# Designing a nanobody against a bacterial SDR family oxidoreductase

The target is a bacterial SDR family NAD(P)-dependent oxidoreductase, possibly just one domain of it: MALFSGITALITSGTSGIGRVTAVTFAREGGNVVISGRRQAEGEKVVAEILAAGREHGIKARFVQGDITNEASVQAAVQAAVNISGTLDFAFNNAGIELAGVSLAE

The starting nanobody, numbered sequentially along its chain rather than by an antibody scheme, is: EVQLVESGGGLVQAGGSLRLSCAASGSISNFLLMGWYRQAPGKQRVVVASISGGGGTRYSNSVKGRFTISRDNAKNTVYLQMNSLKPEDTAVYYCWLFSDTAELYWGQGTQVTVSS

Here is the predicted structure of the unmutated complex.
């Protein structure tokens, strides 16, 4: 059984750096991933990488364009997570640290 | 480098309780998630419980209501309180840590044996 099975996380600025590595690692261990970032094409490339890493666990991944400090962007990210698993369980910033000031049901 | 040390395992009668500890040491400032899995001989590993750096917890259905994961705010230590133990809980219990640098670490395991 994978460590993150049934868990969905949002990783802000997840298209590069530690955020990307966090997303890929989370998916490799069976977690569903929503990433955010400013460029759609970069986001789609990273989603493909995430899906490949989590292939054996059948994980789901989505890219949401935008900045999570924006209310509409937060709402879009939550909706993407709801569409995946019914909930958004954790939110991590681009350094992989749990996002301060975002409170989601667990 | 991060090292995880489990303790608190042992032999206990069915219906009894044990408290497992996992102490993290080394170069760690924070963690994203910590948790426990267990593995019986010849079986696949089974996720037991997890706790986030922010305090959120999750449990497998087989342990809900019987096990509680918690953390020590002053230390990088998590605990697993195991109540109402059953023979099917017999396994090696492993602590794991997902760090803020996206690295996974695993402990060496502690044996829990529940006699009928």
């Amino acid at each position: 059984m994978a460590l993150f099975s049934g868990i969905t996380a949002l990783i802000t600025s997840g298209t590069s750096g530690i955020g990307r590595v966090t997303a890929v690692t989370f998916a490799r261990e069976g977690g569903n991933v929503v990433i955010s970032g400013r460029r759609q094409a970069e986001g789609e490339k990273v989603v493909a990488e995430i899906l490949a890493a989590g292939r054996e666990h059948g994980i789901k991944a989505r890219f949401v364009q935008g900045d999570i400090t924006n209310e509409a962007s937060v709402q879009a990210a939550v909706q993407a997570a709801v569409n995946i698993s019914g909930t958004l369980d954790f939110a991590f910033n681009n350094a992989g640290i749990e996002l301060a000031g975002v409170s989601l049901a667990e | 480098e991060v090292q995880l040390v489990e303790s608190g395992g042992g032999l206990v009668q069915a219906g009894g309780s044990l408290r497992l500890s996992c102490a993290a040491s080394g170069s760690i400032s924070n963690f994203l998630l910590m948790g426990w899995y267990r593995q019986a001989p010849g079986k696949q590993r089974v996720v037991v419980a997890s706790i986030s750096g922010g305090g959120g917890t999750r449990y497998s259905n087989s342990v809900k209501g019987r096990f509680t994961i918690s953390r020590d705010n002053a230390k990088n230590t998590v605990y697993l309180q195991m109540n109402s133990l059953k023979p099917e809980d017999t396994a090696v219990y492993y602590c794991w840590l997902f760090s803020d640098t996206a690295e996974l670490y695993w402990g060496q395991g502690t044996q829990v044996t529940v006699s009928s």

All structures and binding changes here are computer predictions, not laboratory measurements.

## 1. What happens with L to S at position 33, S to T at position 52 and D to E at position 100?

In the starting nanobody, which is the first baseline, L33 in CDR1 packs against target F4 and F90. S52 in CDR2 also meets F90, while D100 in CDR3 grazes target I18, A95 and I97.

The predicted loss is large, and the baseline stays. The nanobody can no longer be placed reliably on the target, so there are no new contacts to interpret, and no single edit can be blamed.

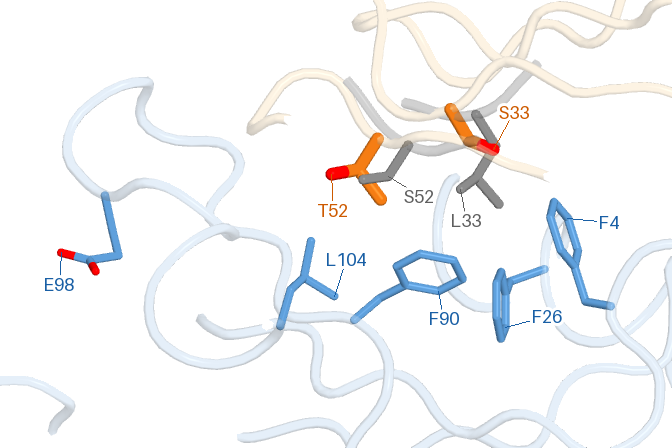
S to T at position 52 and L to S at position 33 are shown with target F4, F26 and F90, with old side chains gray, new ones orange and target residues blue. In every panel, a dashed line is a polar contact in that particular model; only those that persist from model to model count as bonds in the text.

## 2. How does T to H at position 57 fare?

Binder T57, in CDR2, has no lasting contact with the target. The design scores level with the baseline and is not kept. Histidine finds no steady partner either, which probably explains why the edit matters so little.

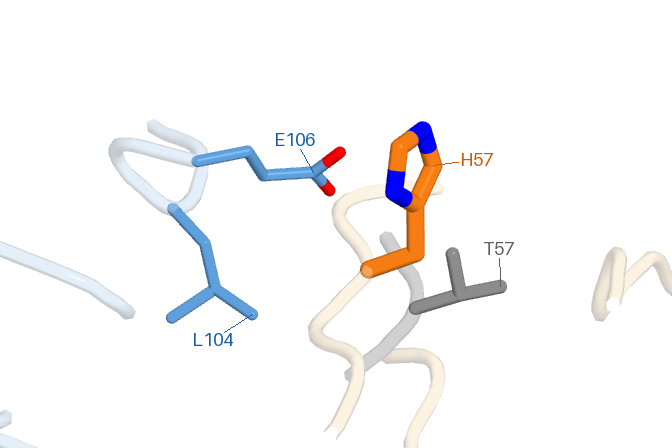
T to H at position 57 is shown with target L104 and E106.

## 3. What does L to Y at position 32 do?

Binder L32, in CDR1, lies against target F92, G96 and I97. With tyrosine the design is predicted to bind worse, so leucine stays. The ring keeps F92 but trades G96 and I97 for T22 and F90. This new seating may be less favorable, though the contacts alone do not show why.

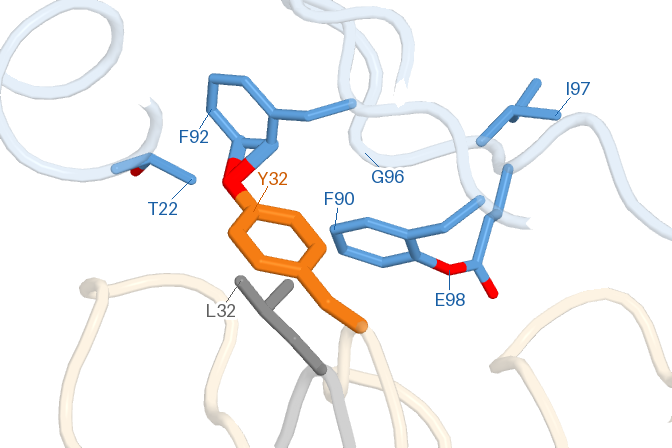
L to Y at position 32 is shown with target T22, F90, F92, G96 and I97.

## 4. What comes of T to H at position 57, R to H at position 58 and D to R at position 100?

Binder T57 has no regular partner, and D100 only brushes the target. R58, in CDR2, packs against target I7 and D89 and forms a salt bridge with D89.

Together the edits are predicted to improve binding, and all three enter the baseline. H57 lightly touches target F90 and E106, H58 packs against I7 and F90 without the salt bridge, and R100 hydrogen-bonds to the backbone of A95. Arginine can donate to a backbone carbonyl as aspartate cannot, which may help. Since H57 alone made no difference, positions 58 and 100 are the likelier sources, but neither is isolated.

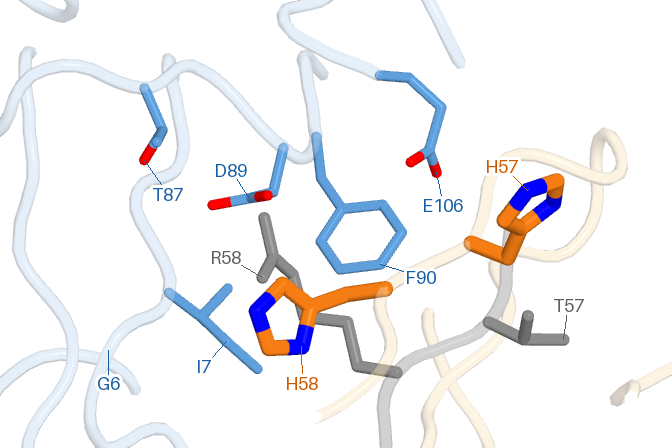
R to H at position 58 and T to H at position 57 are shown with target I7, D89, F90 and E106.

## 5. Does H to I at position 57 matter?

Binder H57 just reaches target F90 and E106. Predicted binding is essentially unchanged, and histidine remains. Isoleucine only skims F90, suggesting that this position is too peripheral for its chemistry to count for much.

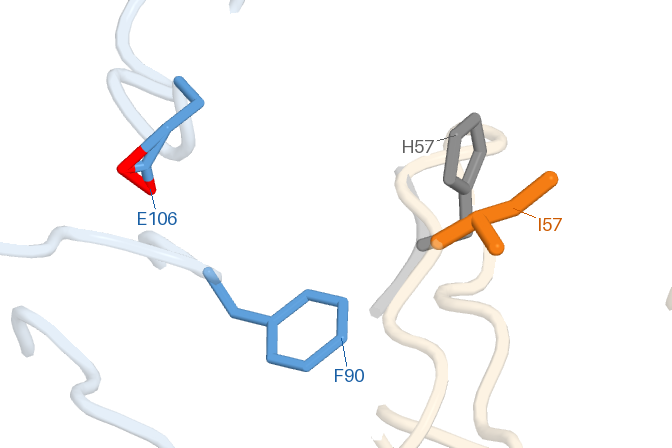
H to I at position 57 is shown with target F90 and E106.

## 6. What about G to E at position 53?

Binder G53, in CDR2, makes faint contact with target E98. The predicted effect is neutral, so glycine stays. The new glutamate touches E98 just as faintly. Two acids might repel, but these presumably have room to avoid each other.

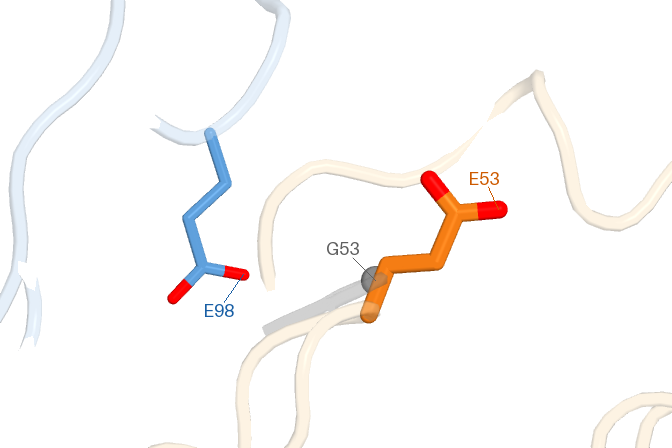
G to E at position 53 is shown with target E98.

## 7. Where does L to A at position 33 lead?

Binder L33 now packs against target F4, F90 and F92. The alanine design scores above the baseline and replaces it.

A33 barely reaches F90 and F92, and its neighbors adjust. Binder S50 comes against target F90, L32 leaves target G96, and S52 and the G54 backbone lose hydrogen bonds to target E98. A smaller side chain may let the nanobody settle more comfortably over the aromatic rings. Serine is also small, but it is polar and came with other edits in design 1, so its own effect is unknown.

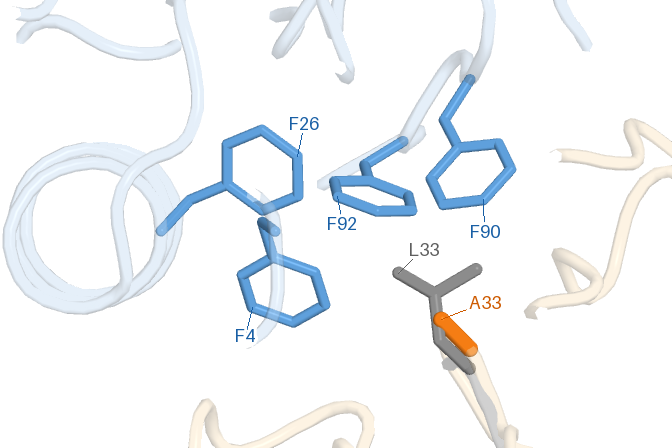
L to A at position 33 is shown with target F4, F90 and F92.

## 8. How does L to I at position 104 compare?

Binder L104, in CDR3, rests on target L3 and E29. There is no clear predicted gain or loss, and leucine is retained. Isoleucine meets the same residues, so either branching pattern seems to supply the nonpolar surface needed.

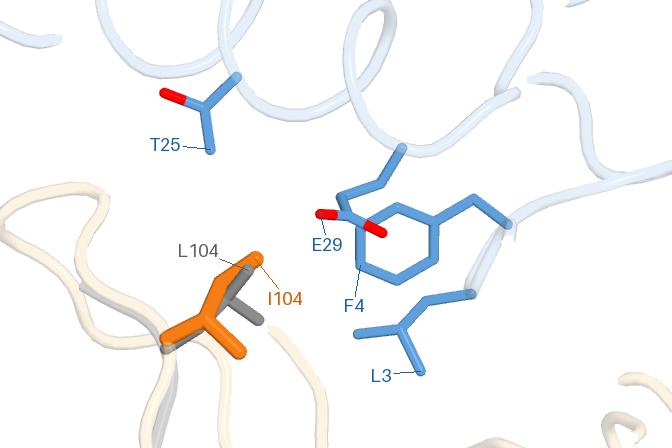
L to I at position 104 is shown with target L3, F4, T25 and E29.

## 9. What follows from G to Q at position 56?

Binder G56, in CDR2, sits at the fringe of target D89 and F90. The design scores about the same as the baseline, which is kept. Glutamine packs against both residues, but the added contact may only offset the cost of restraining a flexible side chain.

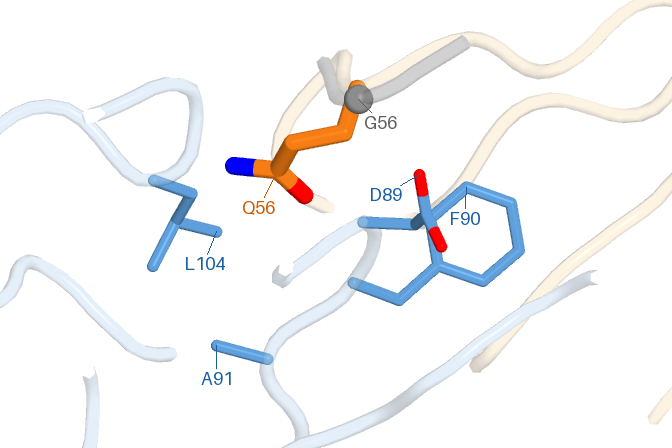
G to Q at position 56 is shown with target D89, F90 and A91.

## 10. And G to Y at position 56?

The edit again replaces the glycine that grazes target D89 and F90. It is predicted to impair binding and is dropped. Tyrosine packs against D89, F90 and A91, while binder S50 loses its contact with F90. A rigid ring may push nearby residues out of place where glutamine can bend aside.

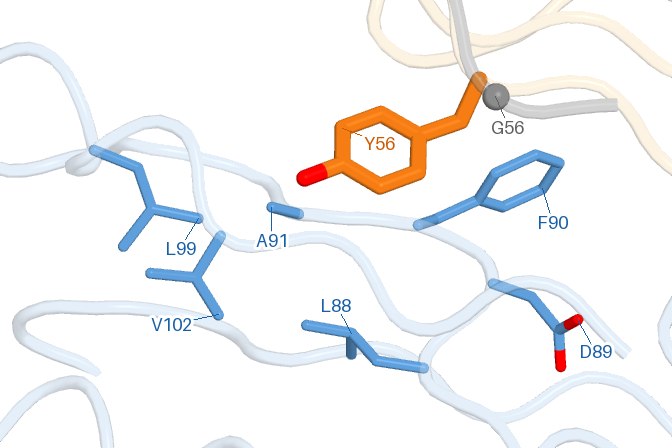
G to Y at position 56 is shown with target D89, F90 and A91.

## 11. What is the effect of T to N at position 101?

Binder T101, in CDR3, only brushes target I18. The prediction hardly moves, and threonine stays. Asparagine brushes I18 too, so the position appears to contribute little. Binder S50 again loses target F90, this time without penalty, which makes that contact a doubtful explanation for designs 7 and 10.

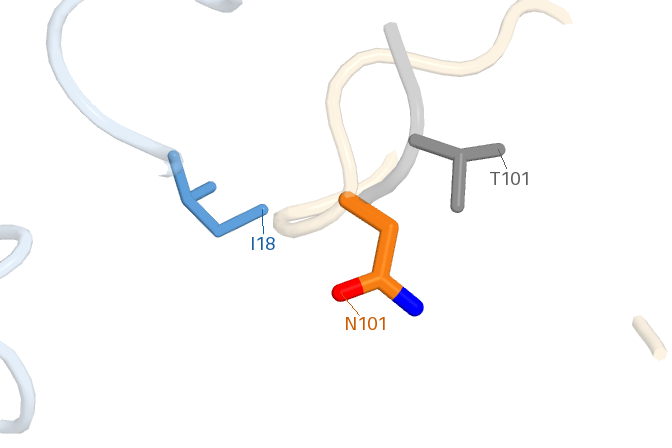
T to N at position 101 is shown with target I18.

## 12. What happens with W to L at position 96?

Binder W96, in CDR3, packs against target L3 and F4 near the start of the target chain. The design scores far below the baseline, so tryptophan is kept.

Leucine still touches both residues, but the surroundings shift. Binder Y37 packs against target L3 and hydrogen-bonds to its backbone, F98 reaches target F26, and V47 loses L3. The broad indole ring probably fills this space in a way that leucine and the new contacts cannot match.

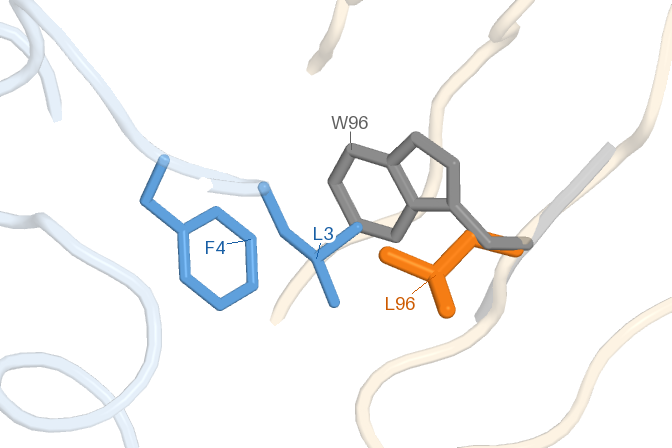
W to L at position 96 is shown with target L3 and F4.

## 13. How does H to I at position 58 turn out?

Binder H58 lies against target I7 in the current baseline. The predicted effect is negative, and histidine stays. Isoleucine touches D89 and F90 as well as I7, so more contact is not enough. A purely nonpolar side chain may suit the charged D89 less well than histidine does.

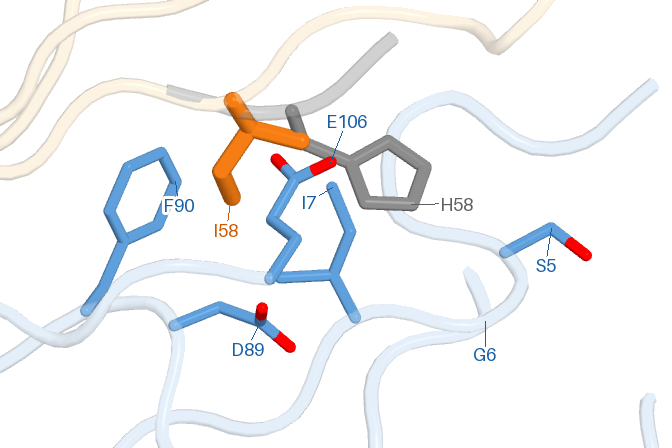
H to I at position 58 is shown with target I7, D89 and F90.

## 14. What does L to N at position 32 do?

Binder L32 now packs against target T22 and F92. The edit brings a predicted gain, and N32 joins the baseline. Asparagine keeps only F92, with no steady new hydrogen bond to account for the result. A polar amide may be more comfortable if the site is partly exposed, but the contacts leave the cause open.

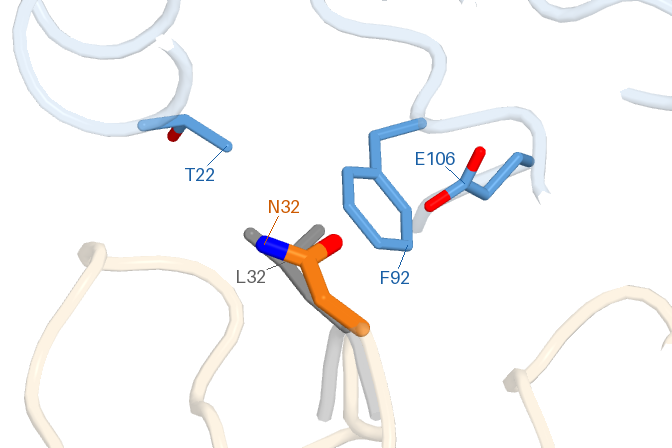
L to N at position 32 is shown with target T22 and F92.

## 15. What comes of G to A at position 56, F to L at position 98 and T to S at position 101?

Binder F98, in CDR3, packs against target F4, T22, T25 and F92. G56 grazes target D89 and F90, and T101 grazes I18.

This design is predicted to bind worse, and none of its edits is kept. A56 packs against F90, S101 still skims I18, and L98 holds F4 and F92 but loses the helix residues T22 and T25. That shorter reach is a plausible cause, though the edits cannot be separated.

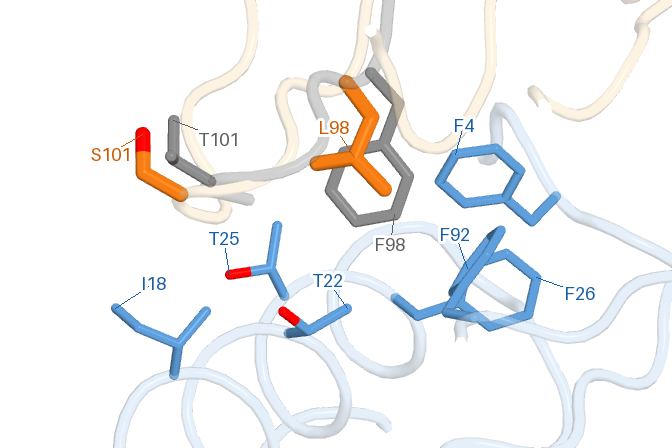
F to L at position 98 and T to S at position 101 are shown with target F4, I18, T22, T25 and F92.

## 16. How does N to W at position 32 fare?

Binder N32 packs against target F92. The design scores on a par with the baseline, so asparagine remains.

Tryptophan hydrogen-bonds to target T22 and packs against T22, F92, N93 and N94. Meanwhile binder R100 loses its hydrogen bond to the target backbone, which in this baseline is at N93. The changes may cancel. With tyrosine unfavorable earlier and tryptophan tolerated here, size alone cannot explain this position.

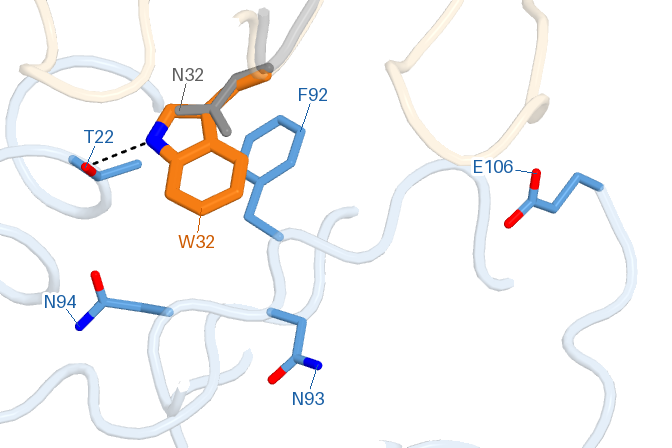
N to W at position 32 is shown with target T22, F92, N93 and N94.

## 17. What about F to H at position 98?

Binder F98 spans target F4, T22, T25 and F92. The predicted effect is strongly negative, and phenylalanine stays. The complex no longer takes a dependable arrangement, so new contacts cannot be assigned. Histidine is smaller and more polar, and probably fits poorly between the target's phenylalanines.

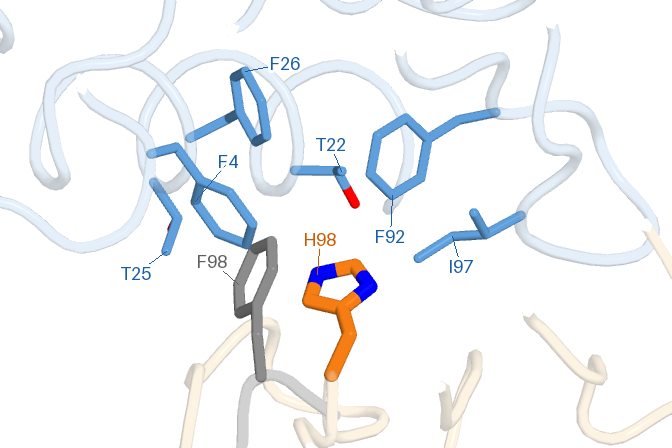
F to H at position 98 is shown with target F4, T22, T25 and F92.

## What does this target want from a binder?

The best overall is design 14, which carries N32, A33, H57, H58 and R100. It scores far above the starting nanobody, and its interface is confidently predicted.

Its sequence is: EVQLVESGGGLVQAGGSLRLSCAASGSISNFNAMGWYRQAPGKQRVVVASISGGGGHHYSNSVKGRFTISRDNAKNTVYLQMNSLKPEDTAVYYCWLFSRTAELYWGQGTQVTVSS

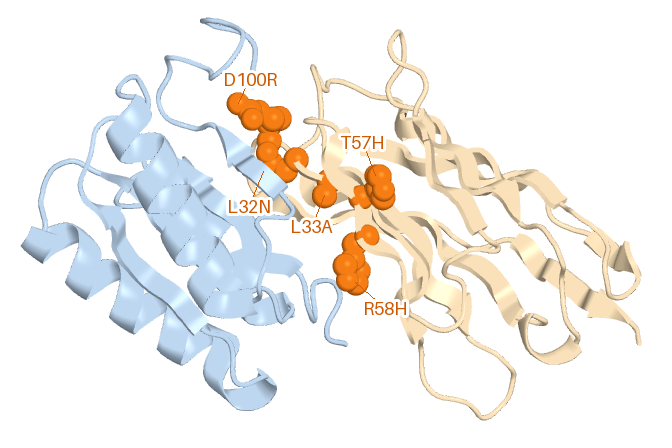
The whole final complex is shown with the target pale blue, the binder pale orange and side chains that differ from the start as orange spheres.

The predictions favor large, hydrophobic aromatic side chains at the center: binder W96 on target L3 and F4, and F98 among target F4, T22, T25 and F92. Around them, framework residues Y37, R45, V47 and W106 cover target M1 and L3, A102 meets V21 and T22, and S52 meets F90, though none of these is edited on its own. Leucine and isoleucine serve equally at binder position 104, beside target E29.

Near target F90 and F92, the predictions prefer alanine to leucine at binder position 33 and asparagine to leucine at 32, where tryptophan does about as well as asparagine. They also favor H58 against target I7 and R100 reaching the target backbone, although those arrive together. Binder positions 53, 57 and 101 tolerate the single edits tried.

The predictions argue most strongly against leucine at binder position 96 and histidine at 98, and also against tyrosine at 32 or 56 and isoleucine at 58. Touching more of the target is no reliable guide to better predicted binding, since both single-edit gains come from side chains that touch less.